The target is the SCP2 domain-containing protein from Chloroflexota, and the binder is a nanobody; both are numbered sequentially along the chains shown.

Target sequence: MPVYQSAEQFYTVMKKVFEGVAQQPEHVDAFMHSNLVVRMNVTNPDAEILLDGRQPPLEVFFGPRPGRANIEIALSADLLHALWMGIESTRQAFFDGRIQTRGNLLKAMPLIEVFLAAERIYPSIARDHGLLDQS

Starting nanobody, the first parent sequence: EVQLVESGGGLVQPGGSLRLSCTTSTSILIFNTQGWYRQAPGKQRELVASITSDGTLNYADSMKGRFTISRDNARNTVFLEMNNLTTEDTAVYYCNANSLEGGTLFKLYWGQGTQVTVSS

Predicted complex (target, then binder):
Amino acid sequence: MPVYQSAEQFYTVMKKVFEGVAQQPEHVDAFMHSNLVVRMNVTNPDAEILLDGRQPPLEVFFGPRPGRANIEIALSADLLHALWMGIESTRQAFFDGRIQTRGNLLKAMPLIEVFLAAERIYPSIARDHGLLDQS
Amino acid sequence: EVQLVESGGGLVQPGGSLRLSCTTSTSILIFNTQGWYRQAPGKQRELVASITSDGTLNYADSMKGRFTISRDNARNTVFLEMNNLTTEDTAVYYCNANSLEGGTLFKLYWGQGTQVTVSS
């Protein structure tokens, strides 16, 4: 059974996650130093998030958005949930291909910082949104 | 363009107090969360205090009881009141804010920082 029942639910949770990520400057600064634009292509449900860290302010777009990204990653919402719950290793998932990556993989390492920041705060957000009872 | 400007920093003796201000170029009602952070020499930037649009406060454990975050919506200003300062509070203090434009565009803004030096 999918963790998320709709793209709308997924985006609602993601907005809260990035609010919490924004309170962790050590991880955000690491991403901003990379000067990257990253597109996250999510399935089950279908969703898109674009992180634009090229210049302040950090911008995160929720929803389909045309344009190019330096790095594109693809993963299911169920995998994303497992990574941010700490059930699966973020670093391992990048390196063993469970997160499909298009673009220079070595340049994708700063995105791992964002994922680590998300992992710190996601379990409480998931609980607050009833996502822990849907497995 | 949204701009955040810190003020109120300076030199203060141990045991002293300072009030930092963060004034925005727009209504602060557009922000979901505003916060104060600090970066001491050789350290990473760390959260000091934050306030959400609904008034929820969050303090780093080491700042509780000494520091108070508040806001004045009419003046588009967020304050950090710092009391009983020690040399370990010496740092550059930054404010930040985030917004969600049109429900789909998240932005994270930072100020330029203001220096606080606690020295006898």

Keep in mind that every structure and every verdict on binding below comes out of a computation, and nothing here was measured at the bench.

**Round 1: L105F**

If L105F is tested, it should come out far behind the parent sequence, so the prediction leaves the parent unchanged. Position 105 is in CDR3, the long loop that does most of the work here. In the parent, the binder's Leu105 sits against Glu59 and Phe61 of the target. With Phe105 the model no longer settles on a pose it trusts, so there are no new contacts to read. My guess is size: the ring is bulkier than leucine and may not fit in this spot.

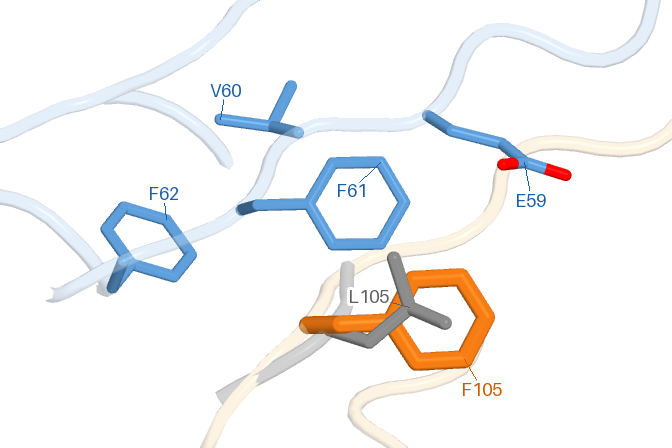
Close-up of L105F, with the old side chain in gray, the new one in orange and target residues Glu59, Val60, Phe61 and Phe62 in blue. Each close-up shows one of several predicted models, with close polar atoms joined by dashes; the text counts only contacts that most of the models share.

**Round 2: Y109L**

In the presence of Y109L, predicted binding to the target appears much diminished, and the parent sequence stays. Tyr109 is near the end of CDR3, where its ring rests on the target's Pro57. Leu109 still touches Pro57, but two neighbors let go in the model: the binder's Lys107 loses its contact with Pro57, and Trp110 loses its contact with Pro25. Aromatic rings generally stack well on proline, so losing the ring is a likely part of the problem.

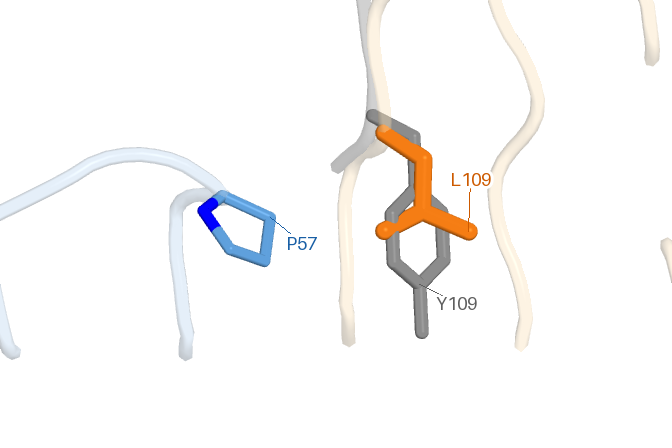
Close-up of Y109L, showing target residue Pro57.

**Round 3: T104R**

In the T104R variant, recognition of the target is predicted to be better, and this mutation is carried forward into a new parent sequence. Residue 104 is in the middle of CDR3. Thr104 pairs with the target's Phe62 through a hydrogen bond between the two backbones. Arg104 keeps that bond and also lays its side chain against Phe61. The extra contact from a longer side chain probably accounts for the gain.

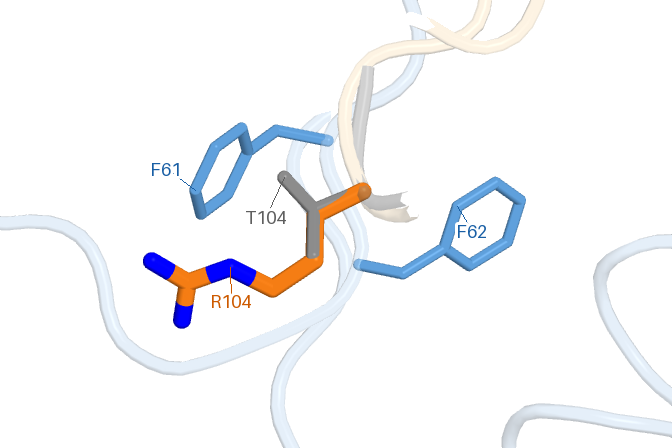
Close-up of T104R, showing target residues Phe61 and Phe62.

**Round 4: G103D**

Mutant G103D: target binding is preserved, by prediction, at about the parent's level. With no gain to show, it isn't carried forward. Gly103, also in CDR3, uses its backbone to hydrogen-bond the target's Lys15. Asp103 keeps that bond and adds a salt bridge to the same lysine. On paper that looks like a bonus, but salt bridges near water often pay back little, because both charges have to give up some of their hydration. That may be why it comes out even.

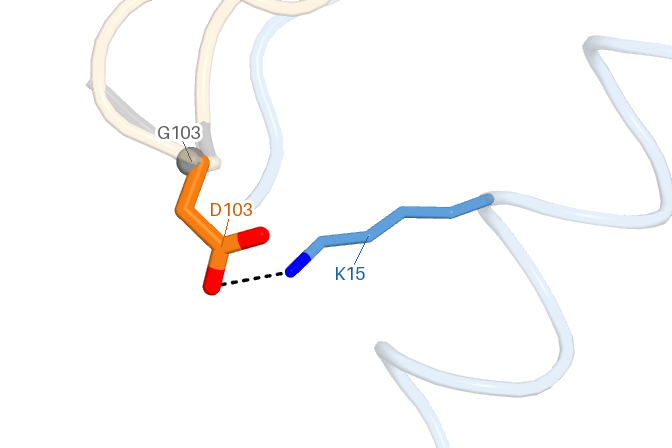
Close-up of G103D, showing target residue Lys15.

**Round 5: L100W + R104I + F106E**

The L100W + R104I + F106E variant shows strongly reduced predicted binding to the target, and the parent sequence stays. All three positions are in CDR3. In the parent, Leu100 covers the target's Lys15 and Phe62, and Arg104 touches Phe61 while its backbone pairs with Phe62. Phe106 nestles among Phe18, Glu19, Ala22 and Val60, with a backbone pairing to Val60. The triple mutant yields no reliable pose, so none of the replacements has contacts to compare. F106E is an obvious suspect, since it puts a negative charge among greasy residues and next to the target's own Glu19, but the three changes were never separated.

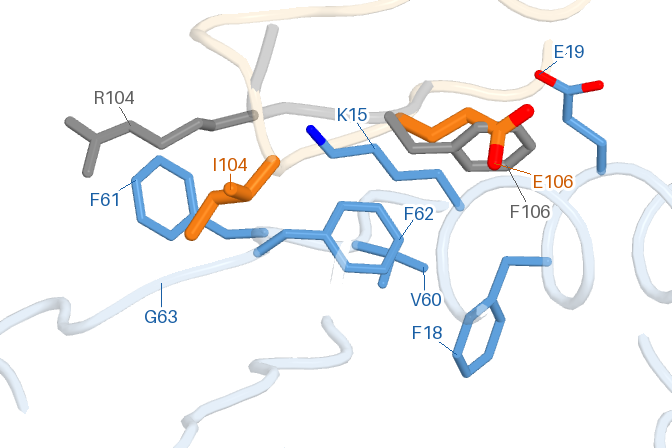
Close-up of F106E and R104I, with the variant laid onto the earlier design's pose, showing target residues Lys15, Phe18, Glu19, Val60, Phe61, Phe62 and Gly63.

**Round 6: N98T + R104T + L105V**

Under N98T + R104T + L105V, predicted affinity for the target goes up, and all three mutations go into the new parent sequence. Note that R104T undoes round 3. At the start of CDR3, Asn98 has only a marginal contact with the target's Glu19, whereas Thr98 hydrogen-bonds to it and packs against it. Thr104 gives up the contact with Phe61 but keeps the backbone pairing with Phe62. Val105 still covers Phe61, though no longer Glu59. Elsewhere, the binder's Thr33 gains a hydrogen bond to Glu19, and Phe106 now reaches Phe62. The new polar contacts at Glu19 are a plausible source of the gain, but the credit can't be divided among the three.

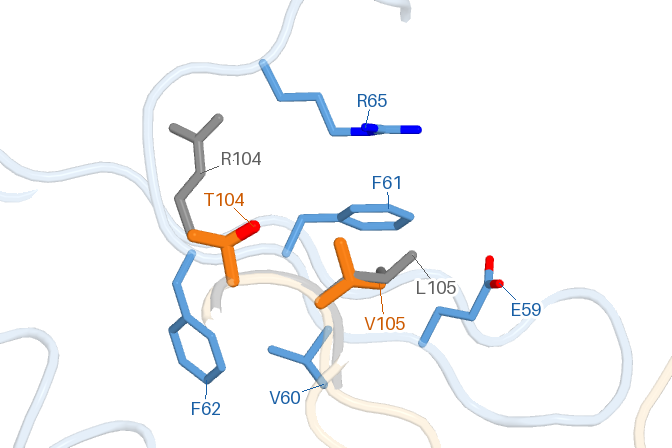
Close-up of R104T and L105V, showing target residues Glu59, Val60, Phe61, Phe62 and Arg65.

**Round 7: T104Y + F106L + Y109N**

If T104Y + F106L + Y109N is tested, it should come out far behind the parent sequence, so none of it is kept. Tyr104 retains the backbone pairing with the target's Phe62. Leu106 keeps its pairing with Val60 and its contacts with Phe18 and Glu19, but drops Ala22 and Phe62. Asn109 still touches Pro57. The model also loses the hydrogen bond from the binder's Asn32 to Glu19 and the salt bridge from its Arg45 to Asp29. Two new hydrogen bonds, from Thr33's backbone to Glu19 and from Tyr37 to the backbone of Gln23, evidently don't make up for this. Two aromatic rings are gone at once, which probably hurts, though the share of each mutation is unknown.

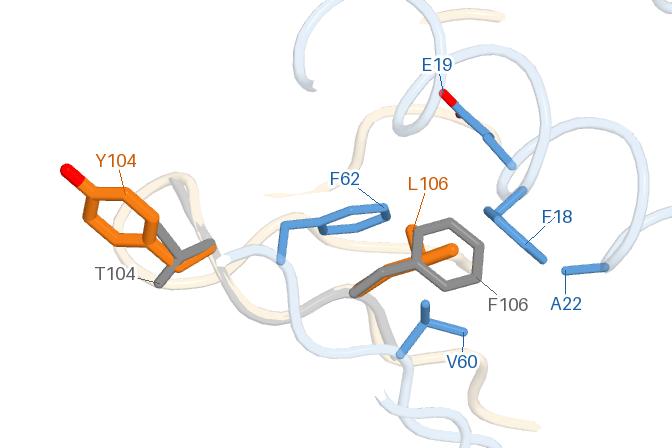
Close-up of F106L and T104Y, showing target residues Phe18, Glu19, Ala22, Val60 and Phe62.

**Round 8: F106V**

In the presence of F106V alone, predicted binding to the target appears greatly diminished, and the parent sequence stays. Phe106 is the CDR3 residue with the broadest set of contacts: Phe18, Glu19, Ala22, Val60 and Phe62, plus the backbone pairing with Val60. With Val106 the model finds no pose it can stand behind. Valine is still greasy, so the likelier trouble is size: it is too small to cover what the ring covers.

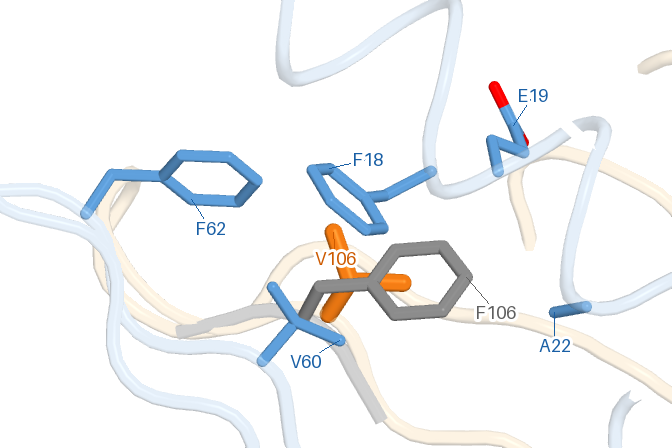
Close-up of F106V, showing target residues Phe18, Glu19, Ala22, Val60 and Phe62.

**Round 9: G103Y + V105A + L108Y**

In the G103Y + V105A + L108Y variant, recognition of the target is predicted to be far poorer, and the parent sequence stays. Before the change, Gly103 bonds Lys15 through its backbone and Val105 covers Phe61. Leu108 rests on Ala22 and pairs backbone to backbone with the target's Leu58. Afterwards there is no dependable pose. Two small or mid-sized residues become large while a third shrinks, so a poor fit is a fair guess, but nothing here shows which change matters most.

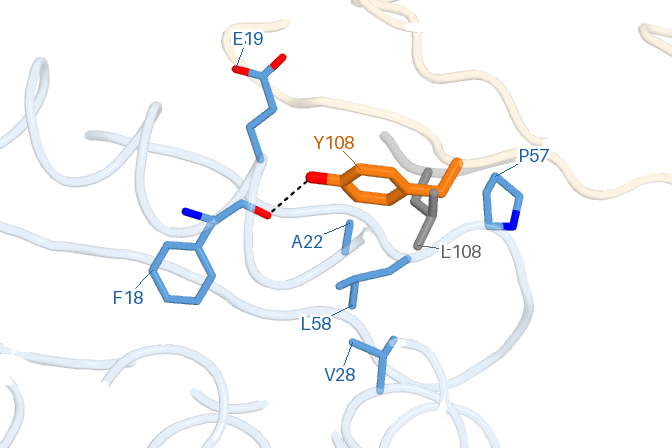
Close-up of L108Y, showing target residues Phe18, Glu19, Ala22, Val28, Pro57 and Leu58.

**Round 10: T104I**

Mutant T104I: target binding is strongly diminished, again by prediction, and the parent sequence stays. This is an odd one. Thr104 and Ile104 show the same listed contact, the backbone pairing with the target's Phe62, so the contacts don't explain the drop. The swap does trade a polar side chain for a purely greasy one of slightly larger size, but how that costs so much isn't visible here.

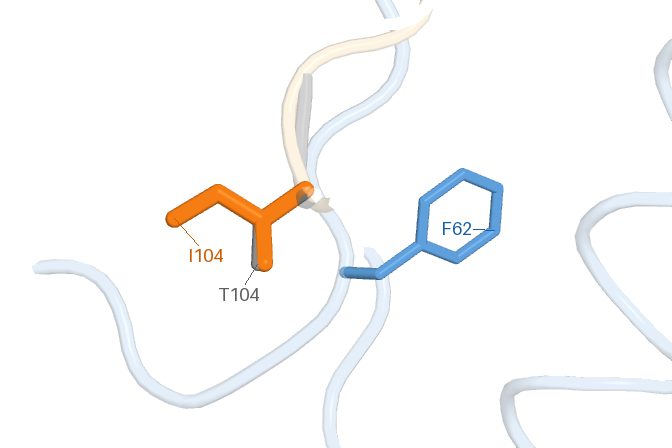
Close-up of T104I, showing target residue Phe62.

**Round 11: T33K**

The T33K variant shows much reduced predicted binding to the target, so the parent sequence stays. Thr33 is in CDR1 and hydrogen-bonds to the target's Glu19. Lys33 replaces that bond with a salt bridge to the same residue, which sounds like an upgrade. However, Asn32 and Thr98 of the binder both lose their hydrogen bonds to Glu19, and Thr98 loses its packing there too. One charge pair probably doesn't repay the loss of a whole polar cluster.

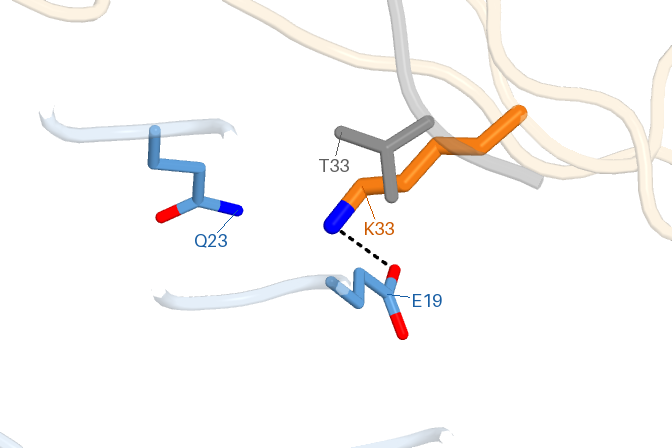
Close-up of T33K, showing target residues Glu19 and Gln23.

**Round 12: T56R + T98S + V105L**

Under T56R + T98S + V105L, predicted affinity for the target goes down sharply, and the parent sequence stays. Residue 56, in CDR2, has no lasting contact with the target either as threonine or as arginine. Ser98 loses both the hydrogen bond and the packing that Thr98 has with Glu19. Leu105 still covers Phe61, just as Val105 does. The hydrogen bonds from Asn32 and Thr33 to Glu19 vanish as well, as does the salt bridge from Arg45 to Asp29. Serine lacks threonine's methyl group, which may weaken its hold on Glu19, but the three mutations arrive together.

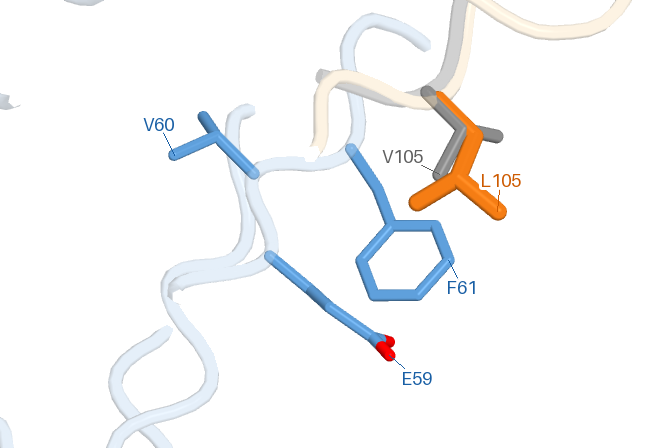
Close-up of V105L, showing target residues Glu59, Val60 and Phe61.

**Round 13: N58T**

If N58T is tested, it should come out level with the parent sequence, so the prediction gives no reason to carry it forward. Asn58, in CDR2, only grazes the target's Gln23, and Thr58 has no stable contact at all. With so little at stake in this parent, a flat result is unsurprising.

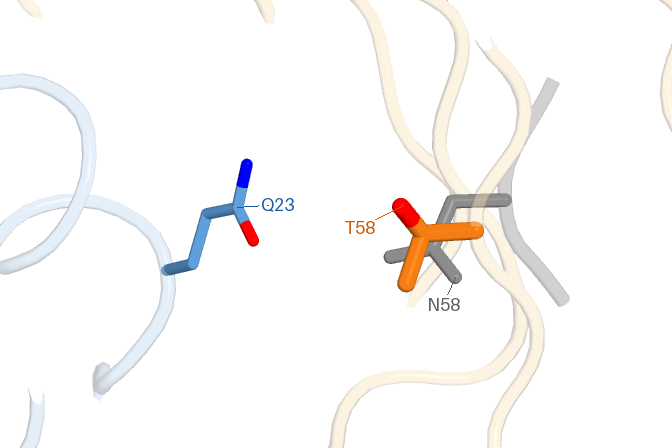
Close-up of N58T, showing target residue Gln23.

**Round 14: N32D + N96H + G103N**

In the presence of N32D + N96H + G103N, predicted binding to the target appears far weaker, and the parent sequence stays. Asn32 in CDR1 hydrogen-bonds to Glu19, Asn96 in CDR3 is just within reach of Ala22, and Gly103 bonds Lys15 through its backbone. The variant has no trustworthy pose. Asp32 would place a negative charge near the negative Glu19, and that repulsion is a reasonable suspect, though the other two changes can't be ruled out.

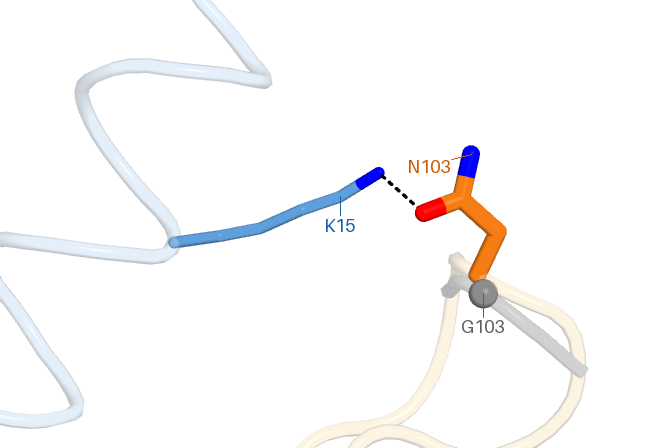
Close-up of G103N, showing target residue Lys15.

**Round 15: F106W**

In the F106W variant, recognition of the target is predicted to be better, and the mutation is carried forward. Trp106 keeps the backbone pairing with Val60 and the packing on Phe18, Ala22, Val60 and Phe62. It adds Leu58, and it now hydrogen-bonds to Glu19 where Phe106 packed against it. Around it, the binder's Ser50 and Asn58 gain hydrogen bonds to Gln23, and Trp110 reaches Met32. The likely reason is that tryptophan is larger than phenylalanine and still aromatic, and its ring can also hydrogen-bond.

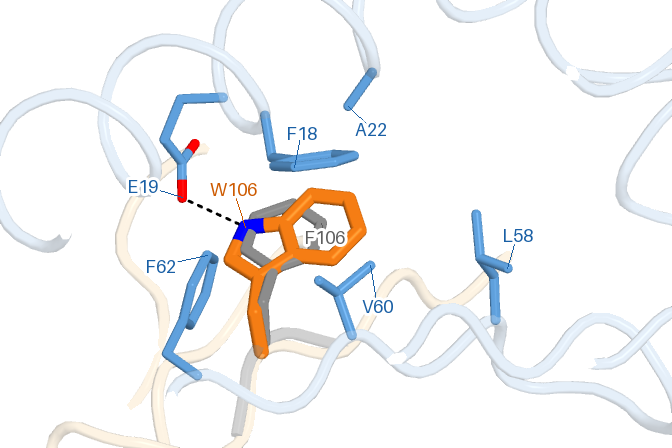
Close-up of F106W, showing target residues Phe18, Glu19, Ala22, Leu58, Val60 and Phe62.

That last variant is the overall best, predicted to be far ahead of the starting nanobody. It differs from the start by N98T + L105V + F106W.

Final sequence: EVQLVESGGGLVQPGGSLRLSCTTSTSILIFNTQGWYRQAPGKQRELVASITSDGTLNYADSMKGRFTISRDNARNTVFLEMNNLTTEDTAVYYCNATSLEGGTVWKLYWGQGTQVTVSS

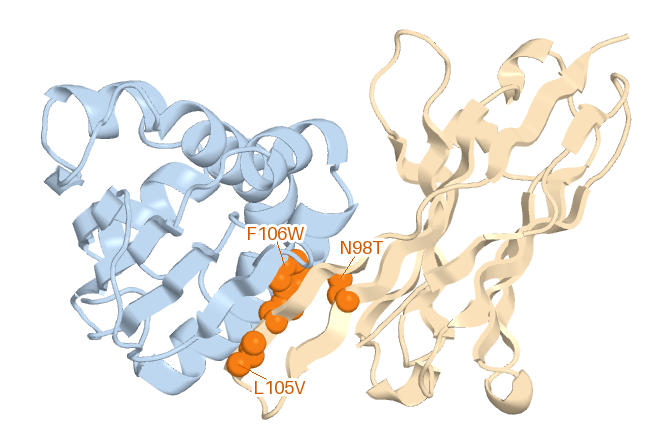
The whole final complex, with the target in pale blue, the binder in pale orange and the side chains that differ from the start as orange spheres.

**What this target wants from a binder**

The predictions favor a CDR3 that runs along the target's 58 to 62 strand, with a large aromatic residue at 106 as its anchor. Trp106 beats Phe106, and Val106 fails on its own; leucine and glutamate also fail there, but only in combinations. Next door, 105 favors a mid-sized greasy side chain over Phe61: valine sits in the best design, phenylalanine fails alone, and alanine appears only in a failed triple.

At 109, keep the tyrosine on Pro57, since leucine alone is costly. At 104, threonine and arginine both work, while isoleucine is a poor choice for reasons the contacts don't show. Gly103 tolerates aspartate without gaining from it; tyrosine and asparagine there were only seen in failed groups. Leu100 and Leu108 look best left alone, though each was changed only alongside other residues.

Around Glu19, the predictions favor small polar residues that share the job: Asn32, Thr33 and Thr98, joined by Trp106. Avoid trading that cluster for a single charge, as T33K does. Asn58 seems optional before Trp106 arrives, but it bonds Gln23 afterwards, so it's worth keeping. Finally, the framework residues Tyr37, Gln44, Arg45 and Trp110 hold the Gln23 to Met32 side of the site. They were never mutated, so their importance is inferred from contacts alone.